A binder for this site on nuclear transport factor 2 from Bdelloidea faces a mixed surface. Aromatic and aliphatic side chains lie beside charged loops and exposed backbone, so the problem is to cover greasy surface without stranding polar groups away from water.

Target sequence: MTDEQVKDVGKAFIQHYYQTFDTGSRESVAALYEPSVGRMDFNGAKTAVGVAEITERLRSYTFTTINHTVSTIDIQQTYDNGILIVVTGMLRADNDQPMQFTETFLLKGANNSWFVVNNFFRLVFHG

Starting antibody Fv: VH: QITLKESGPTLVKPTQTLTLTCTFSGFSLDAFLLIVSWIRQPPGKALEWLASIIVDGENYYNPSLKSRLTVTKDTSKNQVVLTMTNMDPVDTATYYCARQRGLYFEYWGQGTLVTVSS VL: DIQMTQSPSSLSTSVGDRVTITCRASQDIRNYLAWYQQKPGKAPKLLIYDASSLQSGVASRFSGSGSGTDFTFTISSLQPEDVATYFCQQSFVMPFTFGQGTKLEIK

Computed backbone of the complex, before any changes:
């Protein structure tokens, strides 16, 4: 893929991911992960592996409403034809104040679709 | 309204372990990405940050005290617990729990004075 | 660790006077600085965040300025209820550190 194609795919994936996260079901978010080996880290908690564990973690989140606002997106193609994405932004859960976050995605392609194989989320609470 | 209250012993002997509980309450569950911090103030001295816990994440400790500190949570009781081992008279201080909002400590408990003496 | 040094350590002045307190960081902390008020026997209260932003519900006579290493906290017209100790705090890097405080009294 060209650099432009990689960036287009990455931007579209991030828009879809956060739209799904903010407006869809917890199961819909989990379905964006590779079902057997997809990994989700949340603020250094134990890694959730596979759709069952990722779904359980997402269901444990206590917010009723959430909104992600993306500030920056950095996108690279990896050596092994994956897409590495780093996001910074703001999130707002329920009526709380917005909080700064960073999130990293490694995407792999299969059957004309892209799936998350690695994810790191970090709340930013220092400069 | 968000409120925090520290509870635990007010007198501890040297070498003993201090356990303090922060109980927080409010009209809504702000549990997602909740940050609770422990800060102490020795009499007449500057505040000292001890630890922070992100309820859905890992803990952070002041490096100078890390070997002596543990913070745990009990979300069913709306509580965060500080444990500090091997107490010494220099650890005499008012201990506060606070809710951290972004980069700063927005809501504080009233504090509890812990005296360490034989 | 980043050391925060306040000046003066104590201050006695009259109702209606302008009060200025300074805070110096041992290294560049950009604007990651807050000011707190602590009345006797009470917990600290956040007044100013991000060096110059006024916390909700805080009187407009309080203000902050500065960036980098040098910061200033100002009370434009001292009121009787402002008798307290004032602290700065940096949040640029862990461990979070506080100034030693400035005790403010009325003559």
């Amino acid at each position: 893929m060209t650099d432009e194609q990689v960036k287009d795919v990455g931007k579209a994936f991030i828009q879809h991911y956060y739209q799904t996260f903010d407006t869809g079901s917890r199961e819909s978010v989990a379905a964006l992960y590779e079902p057997s080996v997809g990994r989700m880290d949340f603020n250094g908690a134990k890694t959730a592996v596979g759709v069952a564990e990722i779904t359980e973690r997402l269901r444990s989140y206590t917010f009723t409403t959430i909104n992600h606002t993306v500030s920056t997106i950095d996108i690279q193609q990896t050596y092994d034809n994956g897409i590495l994405i780093v996001v910074t932004g703001m999130l707002r859960a329920d009526n709380d104040q917005p909080m700064q976050f960073t999130e990293t995605f490694l995407l792999k392609g299969a059957n004309n679709s892209w799936f998350v194989v690695n994810n790191f989320f970090r709340l930013v609470f220092h400069g | 309204q968000i409120t925090l209250k520290e509870s635990g012993p007010t007198l501890v002997k040297p070498t003993q372990t201090l356990t303090l509980t922060c109980t927080f309450s409010g009209f809504s569950l702000d549990a997602f990405l909740l940050i609770v911090s422990w800060i102490r103030q020795p009499p007449g001295k500057a505040l000292e940050w001890l630890a922070s816990i992100i309820v859905d994440g890992e803990n952070y400790y002041n490096p100078s005290l890390k070997s002596r500190l543990t913070v745990t949570k009990d979300t069913s009781k709306n509580q965060v617990v500080l444990t500090m081992t091997n107490m010494d008279p220099v650890d005499t201080a008012t201990y506060y729990c606070a809710r951290q909002r972004g980069l700063y400590f927005e809501y504080w408990g009233q504090g509890t004075l812990v005296t360490v003496s034989s | 660790d980043i050391q925060m040094t306040q000046s003066p350590s104590s201050l006695s002045t009259s109702v209606g006077d302008r009060v200025t307190i300074t805070c110096r960081a041992s290294q560049d902390i950009r604007n990651y600085l807050a000011w707190y008020q602590q009345k006797p026997g009470k917990a600290p209260k956040l007044l100013i965040y991000d060096a110059s932003s006024l916390q909700s519900g805080v009187a407009s006579r309080f203000s902050g300025s500065g960036s980098g290493t040098d910061f200033t906290f100002t009370i434009s017209s001292l009121q009787p209820e402002d008798v307290a100790t004032y602290f700065c705090q940096q949040s640029f890097v862990m461990p979070f550190t506080f100034g030693q405080g400035t005790k403010l009294e009325i003559k």

None of these binders has been made or assayed; all structures and outcomes are computed. Numbering is sequential along each chain, rather than by an antibody scheme. Binder residues are marked heavy or light, and unmarked residues are the target's. Each design is built on the baseline, the best design so far.

## Design 1: heavy 31, 32 and 33

The heavy Ala31Asn, Phe32Ile and Leu33Gly variant is a drop, predicted to bind far worse than the start. In the starting CDR-H1 loop, heavy Ala31 only grazes Thr62, while heavy Phe32 lies against Phe42, Tyr61, Phe63 and Ile66. Heavy Leu33 nestles among Phe42, Leu91, Met99, Phe121 and Leu123.

The variant cannot be placed reliably on the target. Glycine probably leaves a gap and loosens the loop, though its effect is not isolated.

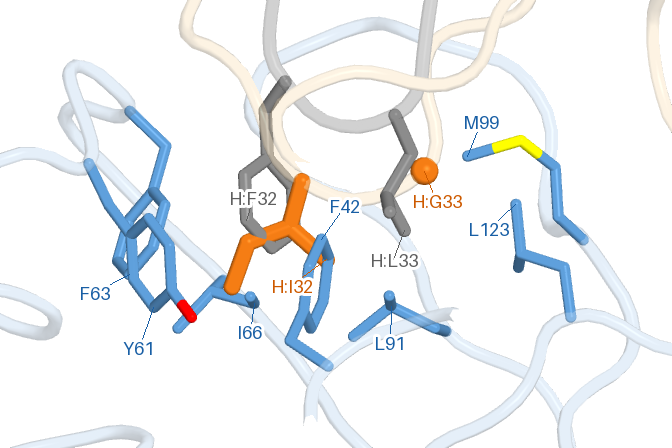
Heavy Phe32Ile and Leu33Gly near Phe42, Tyr61 and Leu91, with old side chains gray, new ones orange and target residues blue. The close-ups each come from a single predicted structure, whose polar contacts are dashed; the text goes by what most predictions agree on, which may be fewer bonds.

## Design 2: heavy 32 and 101, light 52

The combination of heavy Phe32Ile, heavy Arg101Ser and light Ser52Thr is neutral for predicted binding, so the baseline stays. Heavy Ile32 still meets Phe42, Tyr61 and Phe63, and trades Ile66 and a hydrogen bond to Thr62 for Leu91. Its neighbour, heavy Leu33, leaves Phe42 and Phe121 for Ala93.

In CDR-H3, heavy Ser101 gives up the arginine's salt bridge to Asp96, and light 52 has no lasting contact in either form. That bridge seems dispensable, unless another change offsets its loss.

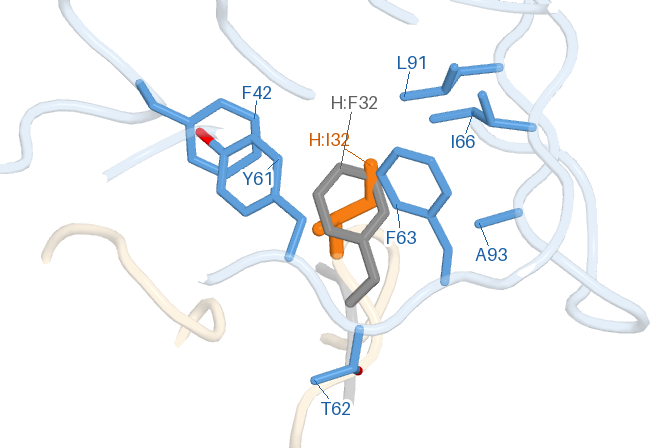
Heavy Phe32Ile beside target Phe42, Tyr61, Phe63 and Ile66.

## Design 3: heavy 60, 99 and 103

With heavy Tyr60Val, Arg99Met and Leu103Trp, this binder is predicted to bind more weakly than the baseline. Beforehand, heavy Tyr60 hydrogen-bonds to Arg122 and rests on Phe125, heavy Arg99 pairs with Asp96, and heavy Leu103 touches Phe125 and His126.

No dependable pose emerges. Valine lacks the hydroxyl, methionine lacks the charge and tryptophan needs more room, so any of them could be responsible.

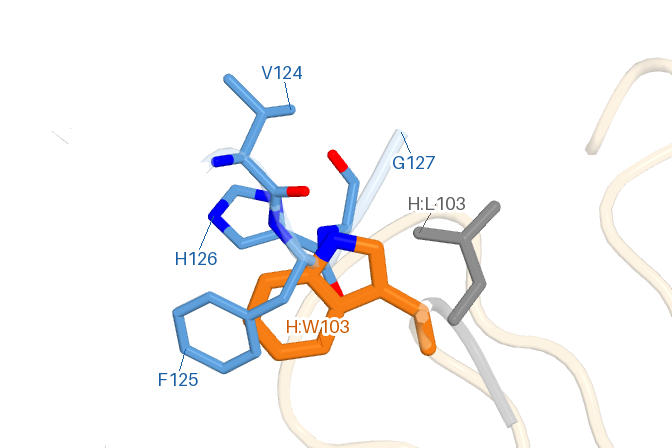
Heavy Leu103Trp laid onto the earlier pose, beside target Phe125 and His126.

## Design 4: heavy 33, 100 and 101

If the binder acquires heavy Leu33Phe, Gln100Tyr and Arg101Asn, the complex is expected to be less stable. The swaps put a rigid ring into the hydrophobic seat of heavy Leu33, enlarge heavy Gln100 where it brushes Phe125, and remove the charge that heavy Arg101 offers Asp96. Crowding is plausible, but the variant's placement is too uncertain to show it.

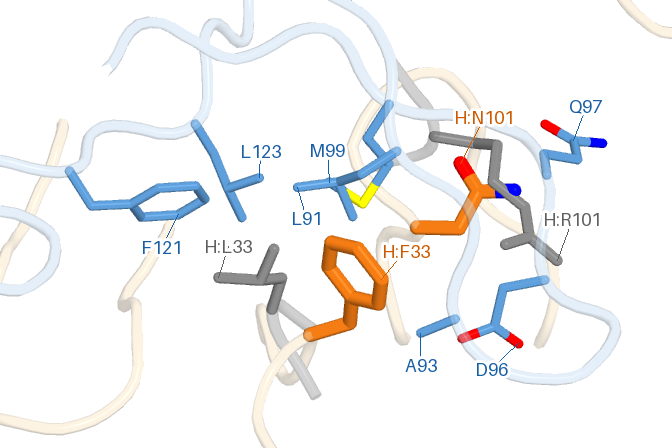
Heavy Leu33Phe and Arg101Asn near target Leu91, Asp96, Gln97 and Met99.

## Design 5: heavy 60 and 103, light 92

Heavy Tyr60Phe, heavy Leu103Val and light Phe92Leu versus the baseline: the variant binds more weakly in the prediction. Heavy 60 loses the hydroxyl that bonds to Arg122, heavy 103 has less reach toward Phe125 and His126, and light 92 loses its ring beside Gly127. These conservative trims may add up, although there are no trustworthy new contacts to compare.

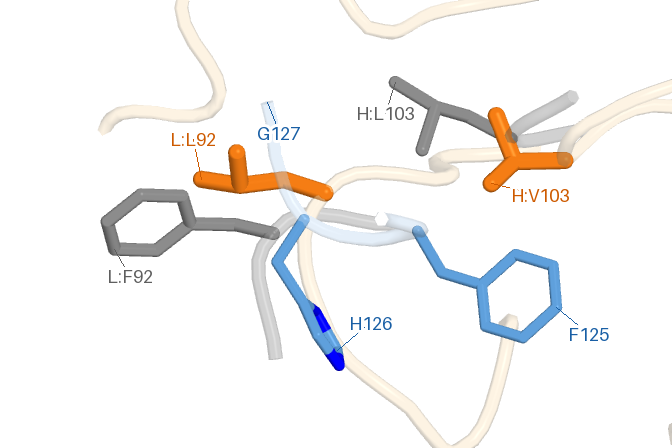
Light Phe92Leu and heavy Leu103Val around target Phe125, His126 and Gly127.

## Design 6: heavy 33, 54 and 56

Heavy Leu33Phe, Ile54Thr and Asp56Trp together greatly weaken predicted binding. In the baseline's CDR-H2, heavy Ile54 touches Asn43 and Phe125, and heavy Asp56 shares Phe42 with heavy Leu33. The variant settles into no clear pose. Two larger aromatic residues may compete for space near Phe42, while threonine offers Phe125 less nonpolar surface.

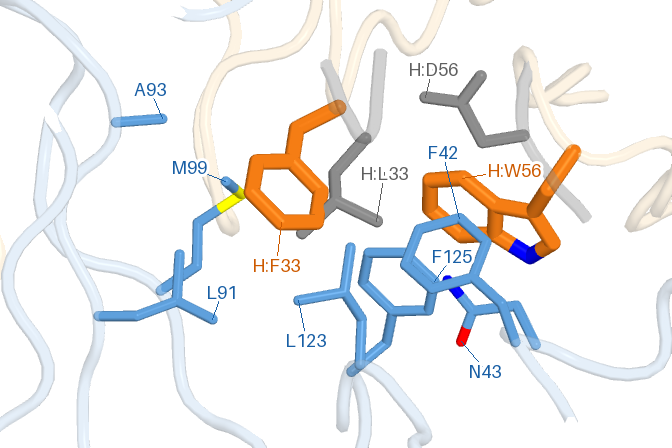
Heavy Leu33Phe and Asp56Trp near target Phe42, Asn43 and Leu123.

## Design 7: heavy 31 and 101, light 92

The heavy Ala31His, heavy Arg101Ser and light Phe92His variant is a keeper, predicted to bind the target better. Heavy His31 reaches Asp96 and hydrogen-bonds to it, while heavy Ser101 lets go of that carboxylate. Light His92, in CDR-L3, gives up packing against Gly127 but bonds to its backbone and adds a backbone hydrogen bond with His126.

Histidine can donate or accept hydrogen bonds, which may suit these polar edges, but no single swap can take the credit. All three enter the baseline.

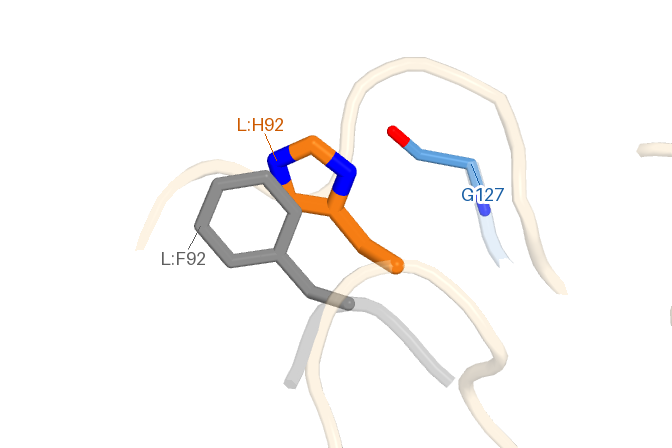
Light Phe92His beside target Gly127.

## Design 8: heavy 30

The heavy Asp30Asn swap hurts predicted binding and is set aside. The aspartate already touches Thr62 and makes a backbone hydrogen bond there. With asparagine, the two main chains bond directly, and heavy His31 also bonds to Thr62.

Further along, heavy Leu33 moves from Phe42 and Phe121 to Ala93, and heavy Ile35 loses Leu123. Lost packing may outweigh the new bonds, but design 2 tolerates a similar shift, so the contacts do not fully explain this.

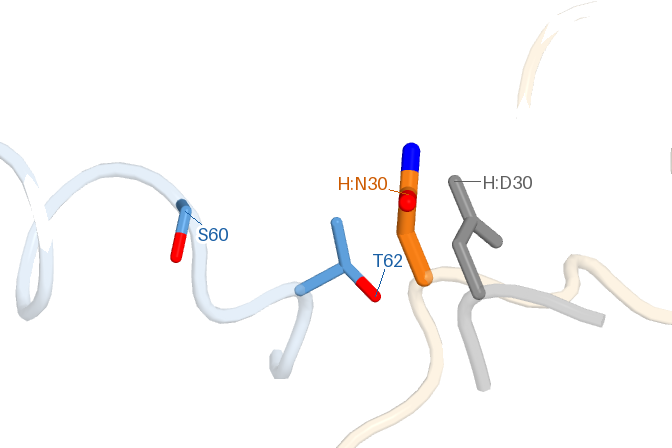
Heavy Asp30Asn beside target Ser60 and Thr62.

## Design 9: heavy 54

With heavy Ile54Phe, this binder is predicted to bind about as strongly as the baseline, which stays. The ring keeps Leu123 and Phe125 and adds Asn43. Meanwhile, hydrogen bonds from heavy Glu58 to Asn43 and from light His92 to Gly127 disappear, perhaps cancelling the extra packing.

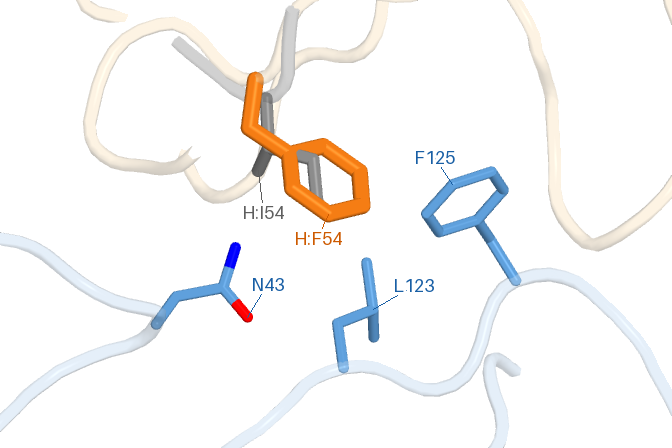
Heavy Ile54Phe among target Asn43, Leu123 and Phe125.

## Design 10: heavy 33 and 101, light 96

Given heavy Leu33Glu, heavy Ser101Lys and light Phe96Leu, the complex is expected to be much less stable. In the baseline, heavy Leu33 has hydrophobic surroundings, heavy Ser101 skims Gln97, and light Phe96 leans on Phe125 and His126. Burying a carboxylate at heavy 33 is a likely cost, as is losing the light-chain ring, but no reliable pose supports either reading.

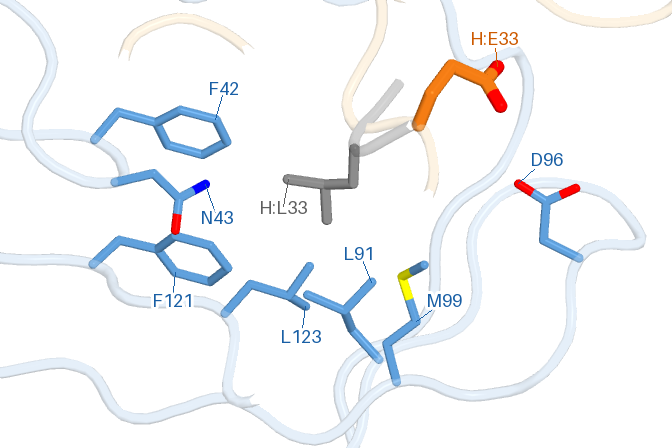
Heavy Leu33Glu laid onto the earlier pose, among target Phe42, Leu91, Met99 and Leu123.

## Design 11: heavy 58, 60 and 99

Heavy Glu58Arg, Tyr60Arg and Arg99Lys versus the baseline: the variant's computed binding is far weaker. Heavy Glu58 normally bonds to the Asn43 backbone and forms a salt bridge with Arg122, which heavy Tyr60 also engages. Arginines here could repel Arg122, and lysine at heavy 99 may fit Asp96 less well. The new geometry is unresolved.

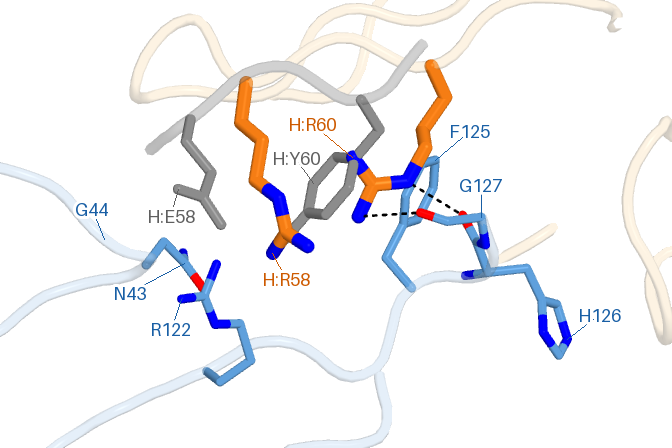
Heavy Glu58Arg and Tyr60Arg near target Asn43, Arg122 and Phe125.

## Design 12: heavy 30 and 32, light 96

Heavy Asp30Asn, heavy Phe32Ile and light Phe96Trp together improve predicted binding and join the baseline. Heavy Asn30 and Ile32 both bond main chain to main chain with Thr62. The isoleucine keeps the aromatic cluster and adds Phe21, while heavy His31 switches from Asp96 to Asp94. Light Trp96 presents a broader ring to the same Phe125 and His126.

Heavy Asp30Asn is unfavorable alone, so its companions apparently either outweigh it or change how the loop accommodates it.

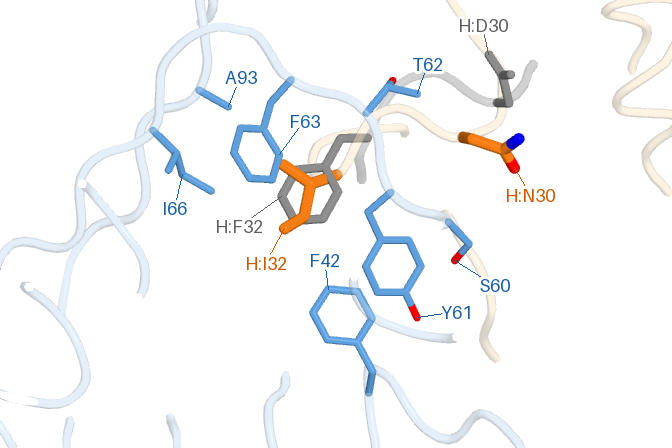
Heavy Phe32Ile and Asp30Asn near target Phe42, Tyr61, Thr62 and Phe63.

## Design 13: heavy 31, 32 and 33

The heavy His31Ala, Ile32Phe and Leu33Gly variant is a drop, with far worse predicted binding. Heavy Ala31 loses the bond to Asp94. Heavy Gly33 hardly reaches Met99 and Leu123, and abandons Leu91, Arg92 and Ala93. Heavy Phe32 spreads onto Leu91 and Phe121, but this apparently cannot make up for the stripped side chains flanking it.

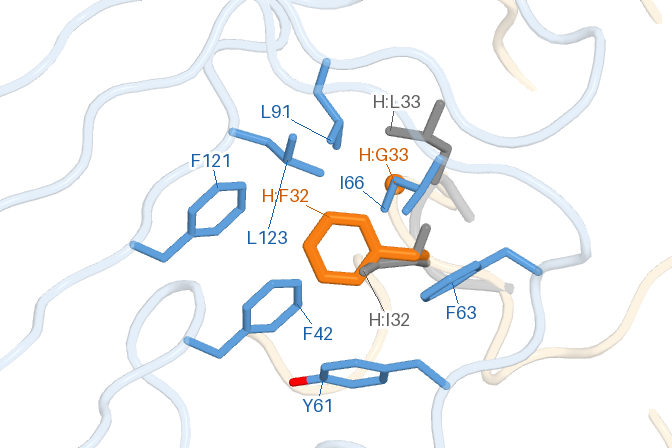
Heavy Ile32Phe and Leu33Gly near target Phe42, Leu91, Phe121 and Leu123.

## Design 14: heavy 30 and 101, light 91

The combination of heavy Asn30Leu, heavy Ser101Tyr and light Ser91Phe badly hurts predicted binding. The original residues hydrogen-bond to the backbones of Thr62, Gln97 and Gly127, respectively. Bulkier, greasier side chains may prevent such close approaches, although the variant gives no credible pose to inspect.

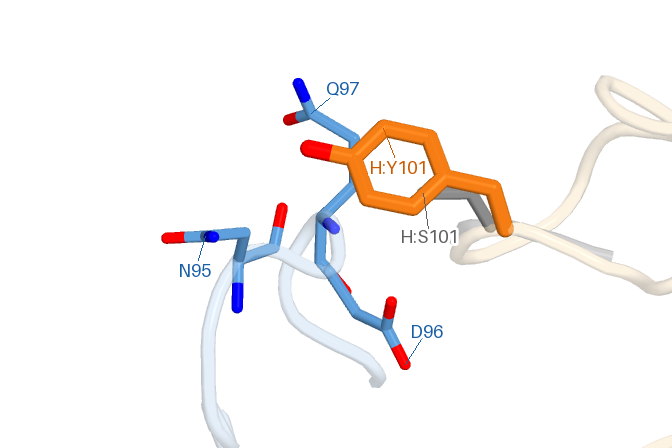
Heavy Ser101Tyr laid onto the earlier pose, beside target Asn95, Asp96 and Gln97.

## Design 15: heavy 33

With heavy Leu33Thr, this binder is predicted to bind more strongly than the baseline, and replaces it. Threonine keeps Leu91 and Leu123, releases Arg92, Ala93 and Met99, and gains a hydrogen bond to Asp96.

The position seems to straddle a boundary, where a compact side chain with both a methyl and a hydroxyl serves each side. That fits the setbacks in designs carrying glycine, phenylalanine or glutamate here.

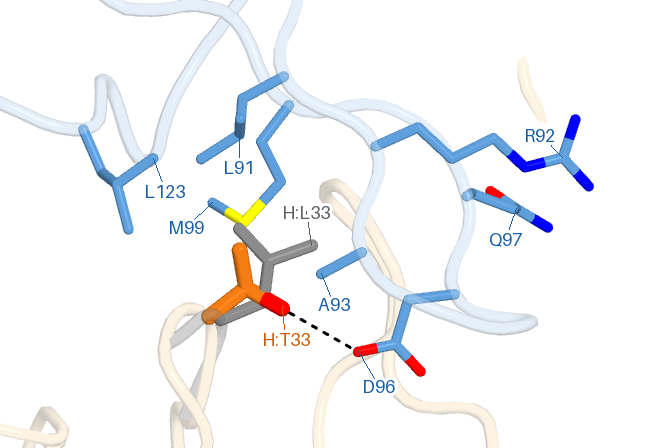
Heavy Leu33Thr among target Leu91, Asp96 and Leu123.

## Design 16: heavy 31

If the binder acquires heavy His31Val, the complex is expected to be far less stable, so histidine stays. Valine retains the backbone bond to Thr62 but loses contact with Ala93 and the hydrogen bond to Asp94. Heavy Ile32 also loses its main-chain bond to Thr62, although heavy Asn30 gains a bond to Ser60. Histidine may both engage the acidic loop and hold CDR-H1 in register.

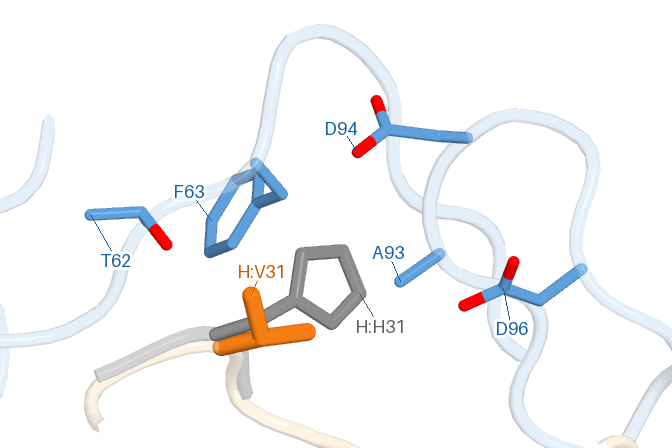
Heavy His31Val near target Thr62, Ala93 and Asp94.

## What the target asks of a binder

Design 15 is the best overall, predicted to bind far better than the start. It carries heavy Asp30Asn, Ala31His, Phe32Ile, Leu33Thr and Arg101Ser, with light Phe92His and Phe96Trp.

Final sequence: VH: QITLKESGPTLVKPTQTLTLTCTFSGFSLNHITLIVSWIRQPPGKALEWLASIIVDGENYYNPSLKSRLTVTKDTSKNQVVLTMTNMDPVDTATYYCARQSGLYFEYWGQGTLVTVSS VL: DIQMTQSPSSLSTSVGDRVTITCRASQDIRNYLAWYQQKPGKAPKLLIYDASSLQSGVASRFSGSGSGTDFTFTISSLQPEDVATYFCQQSHVMPWTFGQGTKLEIK

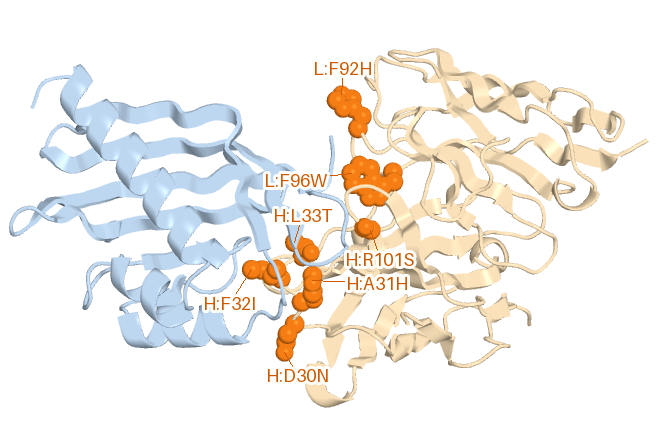
The final complex, with the target pale blue, the binder pale orange and side chains that differ from the start as orange spheres.

The predictions favor a CDR-H1 that pairs with the Thr62 backbone and mixes polar with hydrophobic side chains. Histidine at heavy 31 serves Asp94, a hydrophobe such as isoleucine at heavy 32 fills the aromatic cluster, and threonine at heavy 33 spans Leu91, Leu123 and Asp96. Single swaps support the choices at heavy 31 and 33.

Elsewhere the evidence comes mostly from grouped swaps. It favors hydrophobic or aromatic cover for Phe125 from heavy 54, 60 and 103 and light 96, and arginine at heavy 99 facing Asp96. Serines at heavy 101 and light 91, with histidine at light 92, suit the exposed target backbone.

The predictions argue against valine at heavy 31 and, less directly, against glycine, a large ring or a negative charge at heavy 33, positive charges facing Arg122, and added bulk where those serines approach the target.